# Substitutions in a Minibinder Directed at a SpoVT-AbrB Domain-Containing Protein

The target was a SpoVT-AbrB domain-containing protein from Betaproteobacteria.

Target sequence: MATLASLKLVAAKKPTNQPPVVQRRNKLSSKVFEQIQLAHAQSRGESYAPTKNKTVTSTGGERVVVTVPKRIKPWWFVAENGKCCIAIRYGAKVIELAKGKTAIEVANPDALIEALEAVNVAVLAGELDSQIEAVSGQLRSGFLK

Starting binder sequence: YEEDYDYFKELFKDLMDELGLEGYEEMFEDFMLYVENNYVSAEELEANFEEYFLRFMRWLRRQ

Backbone model:
């Protein structure tokens, strides 16, 4: 008869299978998706505020999880020439999409969504992997020094 | 920093995750106190967030 006491009990966890490069693609793609949703809401004159869980300390010192709106800042801005530009951000830094190119210029705000969708396709296809690695590598290098 | 607090927390979490570090919630509160004690404006912090993060982490290692 098999009992719990006859089993080898261990503290093992299922490892992740995704390479770091794929993890970084997915991280960026999720942020691009948020920007696409924000742009759609802006085009309709609506707001976009998805929810997130936030851990707070209660009055009794207990940690609790509450649901709050997630604040998303747009990546687009109006440049000096009056054109709408998009800076693609990986965390706290702007990705240099090509040498010396830190933004996408669109003719008007209506082209904004098309540009963001093109970026998301490029991210998931791995076309920005080296640019993402450059930003991530700079962070890691600065941390270790 | 009230308006941008959650925004900065998200940036901090992203940097911690990229480095594989845990415990970002406690460290973020200390980070915000650190930048406040150094009189960093919200605009300066947003523009240079990674730099201040790295300064903070170096400061912590010296403590």
């Amino acid at each position: 008869m098999a009992t719990l006491a006859s089993l080898k009990l261990v503290a093992a966890k299922k490892p992740t299978n995704q390479p770091p490069v794929v993890q970084r693609r997915n991280k960026l793609s999720s942020k691009v998706f948020e920007q696409i949703q924000l742009a759609h809401a802006q085009s309709r004159g609506e707001s976009y505020a998805p929810t997130k869980n936030k851990t707070v300390t209660s009055t009794g010192g207990e940690r609790v999880v509450v649901t709050v709106p997630k604040r998303i800042k747009p990546w687009w801005f109006v440049a000096e020439n009056g054109k709408c530009c998009i800076a693609i951000r990986y965390g706290a830094k702007v990705i240099e999409l090509a040498k010396g190119k830190t933004a996408i210029e669109v003719a008007n705000p209506d082209a904004l969504i098309e540009a963001l969708e093109a970026v998301n396709v490029a991210v998931l296809a791995g076309e920005l992997d080296s640019q993402i690695e450059a930003v991530s590598g700079q962070l890691r290098s600065g941390f270790l020094k | 920093y009230e308006e941008d607090y959650d925004y900065f927390k998200e940036l901090f979490k992203d940097l911690m995750d990229e480095l594989g570090l845990e415990g970002y919630e406690e460290m973020f509160e200390d980070f915000m106190l650190y930048v406040e004690n150094n009189y960093v404006s919200a605009e300066e912090l947003e523009a240079n967030f990674e730099e201040y993060f790295l300064r903070f982490m170096r400061w912590l290692r010296r403590q």

All structures and binding effects described here were predicted by computation, and none was measured in the laboratory.

Round 1. In this model, changing binder tyrosine 7 to threonine and leucine 11 to serine appeared to leave the design worse at binding the target. Tyr7 had rested against target Lys73, whereas threonine only grazed target Arg71. Leu11 had covered target Gly91 and Ala92, whereas serine found no lasting partner. The smaller, polar side chains probably left the first helix poorly packed against the target, although their effects could not be separated.

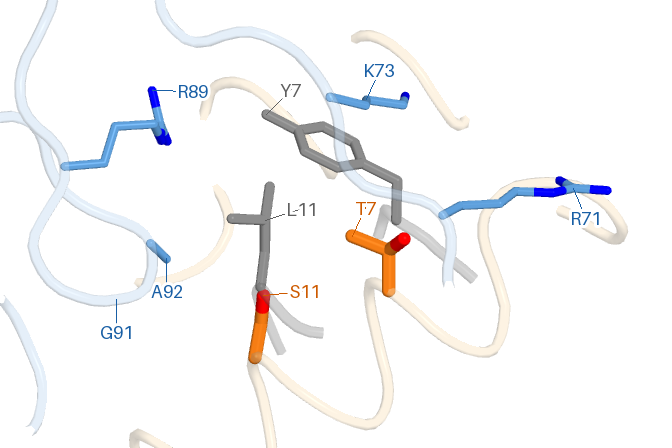
Tyrosine 7 to threonine and leucine 11 to serine near target Arg71, Lys73, Gly91 and Ala92, with old side chains gray, new ones orange and target residues blue. The close-ups each come from a single predicted structure, whose polar contacts are dashed; the discussion ignores those that don't recur across predictions.

Round 2. Predicted binding after the substitution of binder leucine 54 to glycine was greatly reduced. Leu54, in the third helix, had lain against target Gly142 and Phe143, and the variant could not be placed reliably on the target. Glycine removes the nonpolar side chain and also tends to destabilize helices, so either effect may have contributed. The starting design was retained.

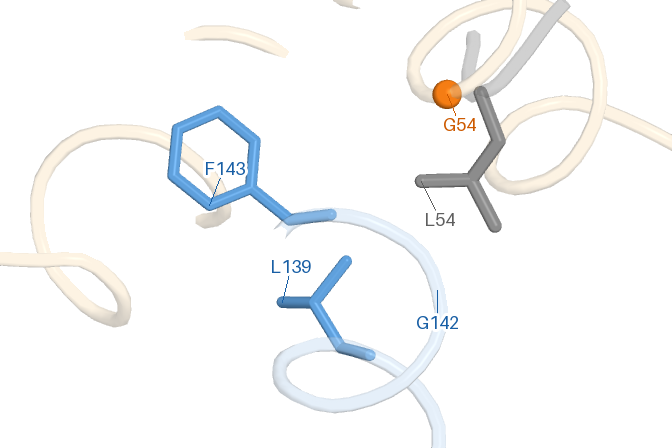
Leucine 54 to glycine, with target Leu139, Gly142 and Phe143.

Round 3. The calculation placed binder glutamate 3 to glycine above the best design so far, and the substitution was carried forward. This first-helix position formed a backbone hydrogen bond to target Arg71 both before and after, an interaction that needed no glutamate side chain. Elsewhere, binder Glu10 lost its salt bridge to target Lys31. The contacts did not explain the gain.

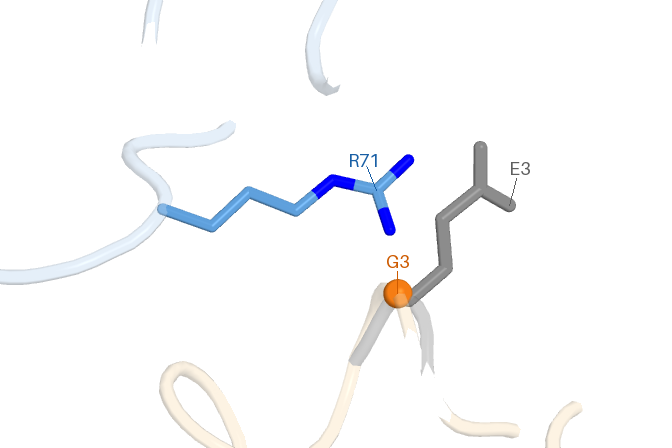
Glutamate 3 to glycine beside target Arg71, with the old binder laid onto the new pose.

Round 4. The binder containing aspartate 4 to tyrosine and glutamate 18 to aspartate was predicted to bind more loosely than the best design so far. Asp4 had formed salt bridges with target Arg71 and Lys73, while tyrosine merely leaned on Lys73. Further along the first helix, Asp18 kept the contacts with target Lys27, Tyr90 and Leu139 but lost the salt bridge to Arg24 and the hydrogen bond to Ser136. Both the missing charge at position 4 and the shorter reach at position 18 were plausible causes.

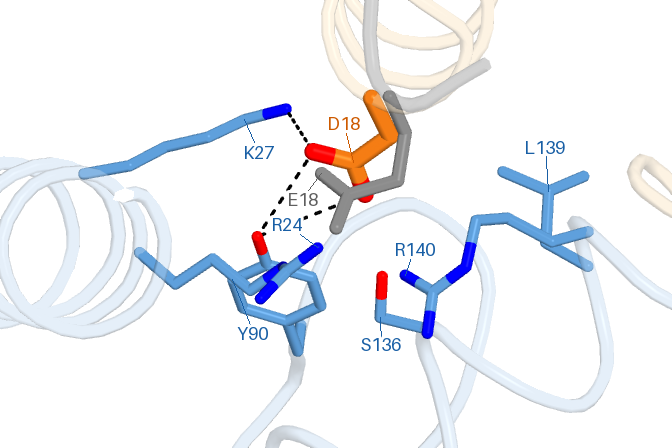
Glutamate 18 to aspartate among target Arg24, Lys27, Tyr90, Ser136 and Leu139.

Round 5. As modelled, glutamate 46 to leucine with leucine 54 to threonine appeared to leave the binder far worse at binding. In the third helix, Glu46 had paired with target Lys73, and Leu54 had met target Gly142 and Phe143. No dependable complex emerged for the variant. The pair put a nonpolar group at a charged site and a polar group at a nonpolar one, and either mismatch could have been responsible.

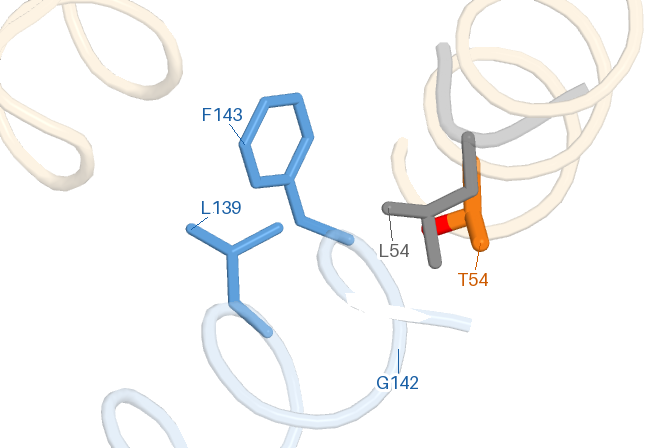
Leucine 54 to threonine, with target Leu139, Gly142 and Phe143.

Round 6. Computed binding after binder lysine 13 to glutamate and glutamate 50 to arginine was sharply reduced. Lys13, in the first helix, had made no persistent contact, while Glu50, in the third, had touched target Leu139 and formed a salt bridge with target Lys93. The variant had no well-defined placement. Repulsion between arginine and Lys93 was a reasonable explanation, but an effect of position 13 could not be excluded.

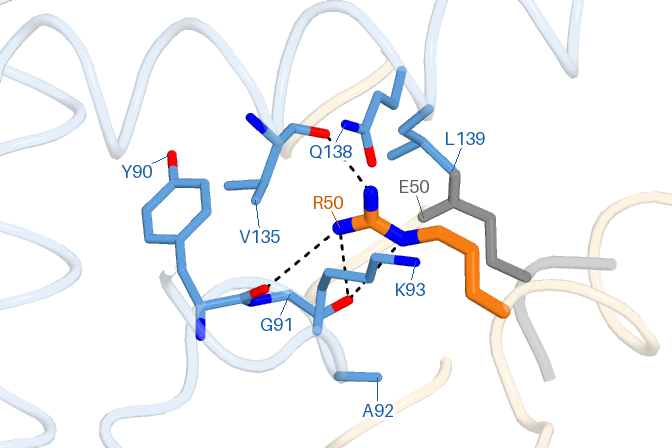
Glutamate 50 to arginine near target Ala92, Lys93, Gln138 and Leu139.

Round 7. The prediction put binder leucine 11 to methionine with glutamate 50 to glutamine above the best design so far, and both substitutions were kept. In the preceding design Leu11 had only brushed target Gly91 and Ala92, whereas the longer, flexible methionine settled against Ala92, as did binder Leu15. Gln50 stayed against target Lys93 and Leu139 without the salt bridge. Binder Asp14 exchanged packing for a salt bridge at target Lys27, and binder Glu18 lost its packing against target Ser136. A closer fit around Ala92 may have outweighed the losses, though neither substitution was tested alone.

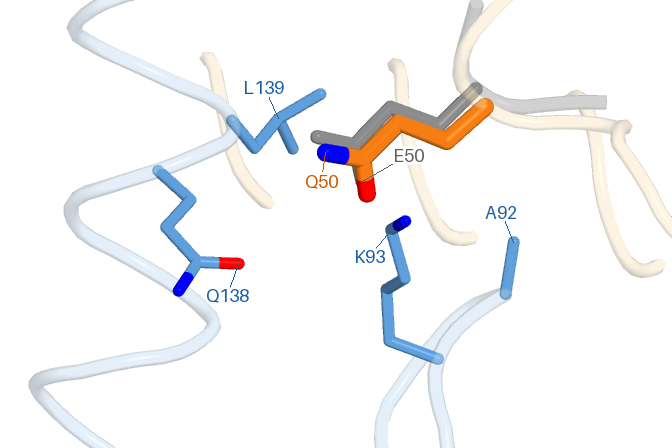
Glutamate 50 to glutamine near target Ala92, Lys93, Gln138 and Leu139.

Round 8. The binder containing leucine 54 to phenylalanine and arginine 61 to phenylalanine was expected to bind far more loosely. Leu54 had fitted against target Gly142 and Phe143, and Arg61, near the end of the same helix, had donated a hydrogen bond to the Phe143 backbone. The variant yielded no trustworthy bound structure. An aromatic ring may have been too bulky at position 54, and at position 61 it could not supply that hydrogen bond.

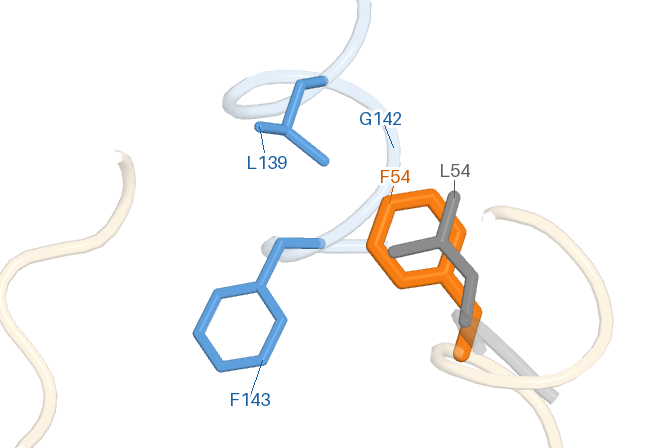
Leucine 54 to phenylalanine, with target Leu139, Gly142 and Phe143.

Round 9. In this model, aspartate 4 to tyrosine on its own appeared to leave the binder worse at binding. The salt bridges to target Arg71 and Lys73 gave way to a glancing contact with Lys73. This isolated loss suggested that the basic loop favored a negative charge over an aromatic ring, and that the same substitution had contributed to the result of round 4.

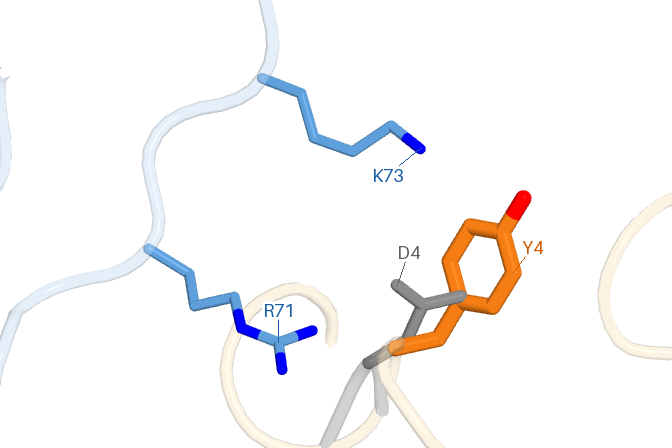
Aspartate 4 to tyrosine beside target Arg71 and Lys73.

Round 10. Predicted binding after binder glutamate 18 to tyrosine and methionine 57 to tryptophan was much reduced. Glu18 had formed salt bridges with target Arg24 and Lys27 and hydrogen bonds with target Tyr90 and Ser136, while Met57, in the third helix, had lain against target Phe143. The new arrangement was too uncertain to interpret. Loss of the charge, or crowding by either large ring, might have disrupted the interface.

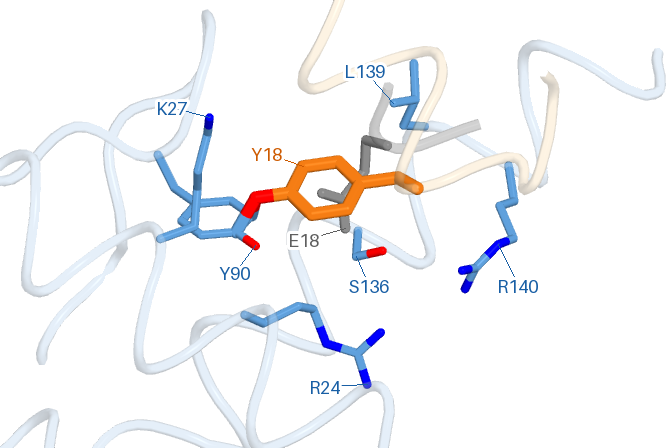
Glutamate 18 to tyrosine among target Arg24, Lys27, Tyr90, Ser136 and Leu139.

Round 11. The calculation placed binder methionine 11 to histidine with leucine 54 to threonine far below the best design so far. Met11 had contacted target Ala92, and Leu54 target Gly142 and Phe143, but no reliable binding geometry was found for the variant. Both replacements were more polar and probably suited those surfaces poorly. The threonine was shared with round 5, which cast suspicion on it without isolating its effect.

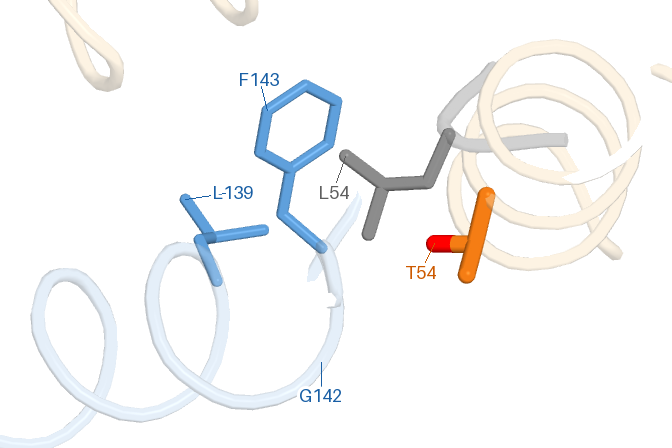
Leucine 54 to threonine beside target Leu139, Gly142 and Phe143.

Round 12. The binder containing aspartate 4 to tyrosine and glutamine 50 to leucine was predicted to bind much more loosely. Asp4 had paired with target Arg71 and Lys73, and Gln50 had rested on target Lys93 and Leu139. The variant could not be positioned with confidence. Because the tyrosine alone had cost less in round 9, the leucine probably added to the damage, perhaps because a polar tip was better accommodated beside Lys93.

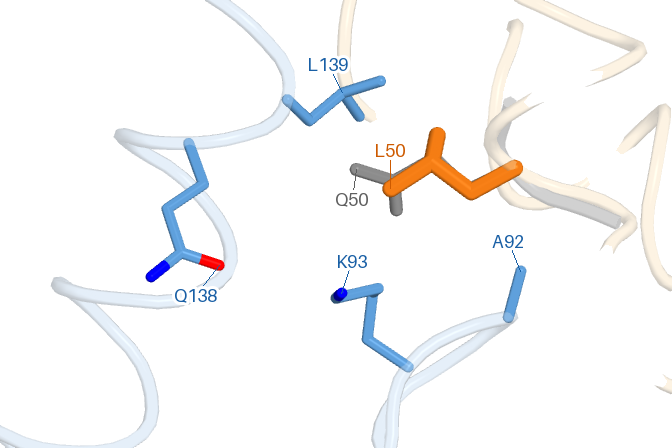
Glutamine 50 to leucine near target Ala92, Lys93, Gln138 and Leu139.

Round 13. As modelled, arginine 61 to tyrosine appeared to leave the binder worse at binding. The hydrogen bond to the backbone of target Phe143 was replaced by packing against that residue. Binder Leu15 and Leu54 gained contacts with target Gly91 and Leu139, respectively, and binder Arg58 gained a hydrogen bond to the backbone of target Gly142. These additions apparently did not compensate for the arginine, a side chain well suited to the exposed carbonyl groups at the end of a helix.

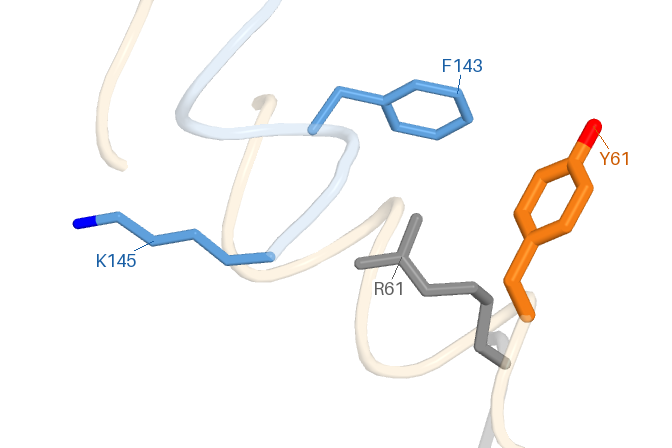
Arginine 61 to tyrosine beside target Phe143 and Lys145.

Round 14. Computed binding after binder methionine 11 to valine and glutamate 18 to tyrosine was greatly reduced. Valine preserved the contact with target Ala92. Tyr18 lay against target Arg24, Tyr90, Ser136 and Leu139, with a hydrogen bond to Ser136 and a backbone hydrogen bond to Arg140, and binder Asp14 gained a salt bridge to target Lys31. However, position 18 lost its salt bridges to Arg24 and Lys27 and its hydrogen bond to Tyr90. The missing carboxylate was the likelier cause, although valine may have contributed.

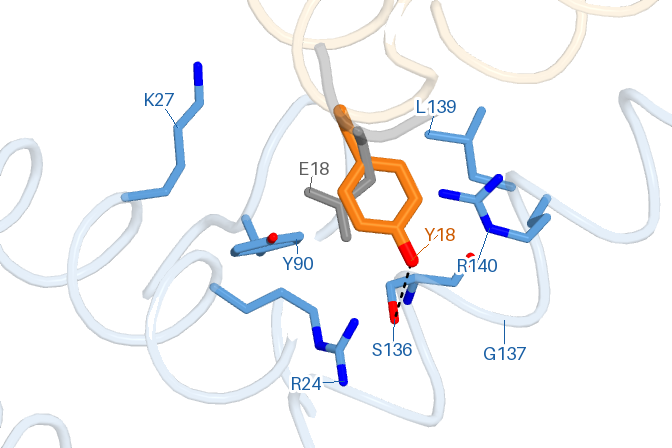
Glutamate 18 to tyrosine, with target Arg24, Lys27, Tyr90, Ser136, Leu139 and Arg140.

Round 15. The prediction put binder lysine 9 to glutamate with tyrosine 39 to arginine above the best design so far, and both were carried forward. Lys9, in the first helix, had lacked a stable partner, whereas glutamate lay against target Lys54 and formed a salt bridge with it. Position 39, in a loop, made no lasting target contact in either form. Binder Glu10 and Leu15 gained contacts with target Lys70 and Gly91, respectively, and binder Asp14 paired with target Lys31. The charge reversal at position 9 offered the simplest explanation, but it was not tested separately.

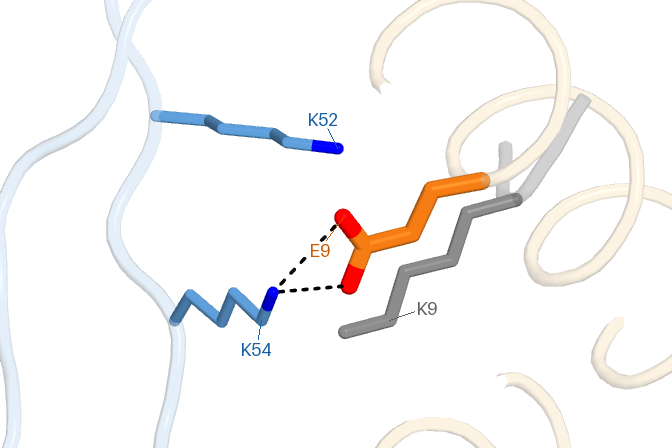
Lysine 9 to glutamate beside target Lys52 and Lys54.

Round 16. The binder containing glutamate 18 to leucine and glutamine 50 to isoleucine was expected to bind far more loosely than the best design so far. No credible complex was obtained. Leucine could not reproduce the polar bonds of Glu18 with target Arg24, Lys27, Tyr90 and Ser136, and isoleucine removed the amide beside target Lys93. Although both original residues had also touched the nonpolar target Leu139, hydrocarbon alone seemed insufficient at one or both positions.

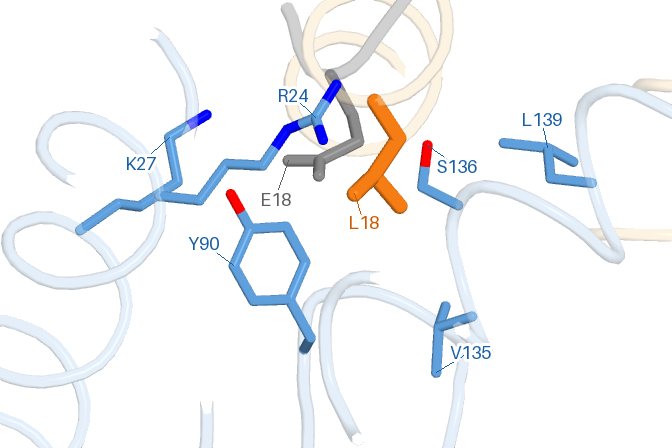
Glutamate 18 to leucine among target Arg24, Lys27, Tyr90, Ser136 and Leu139.

The best design overall came from round 15 and was predicted, with a confidently modelled interface, to bind far better than the starting design. It carried glutamate 3 to glycine, lysine 9 to glutamate, leucine 11 to methionine, tyrosine 39 to arginine and glutamate 50 to glutamine.

Final binder sequence: YEGDYDYFEEMFKDLMDELGLEGYEEMFEDFMLYVENNRVSAEELEANFQEYFLRFMRWLRRQ

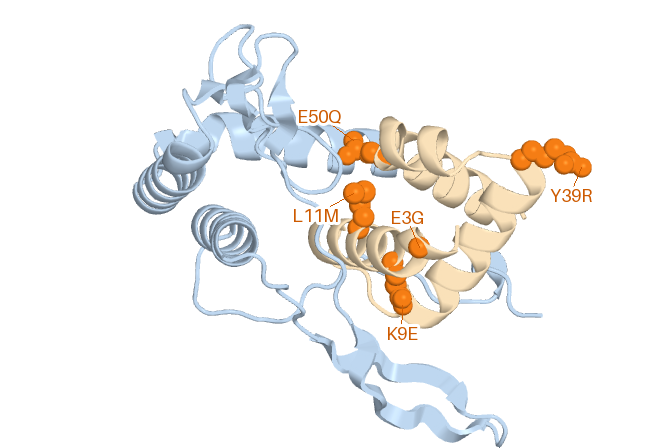
The whole final complex, with the target pale blue, the binder pale orange and the side chains that differ from the start as orange spheres.

Taken together, the predictions favored a binder that presented acidic side chains to the target's lysines and arginines. Binder Glu18 had the charge and reach to engage target Arg24, Lys27, Tyr90 and Ser136, while binder Asp4 paired with target Arg71 and Lys73. Binder Glu9, Asp14 and Glu46 extended this charge pairing, although their individual importance was not established.

The predictions also favored nonpolar coverage of two patches. Binder Met11, Leu15 and Phe49 met the target loop around Ala92, and binder Leu15, Leu19, Leu21, Phe53, Leu54 and Met57 covered the target helix around Leu139 and Phe143. At the margins, the preferred design had a neutral, polar glutamine at position 50 and a hydrogen-bonding arginine at position 61.

The clearest choices to avoid, each tested alone, were glycine at binder position 54 and tyrosine at position 4 or 61. Paired substitutions argued more tentatively against threonine or phenylalanine at 54, a shorter or uncharged residue at 18, a basic or purely aliphatic residue at 50, and small polar residues at 7 and 11.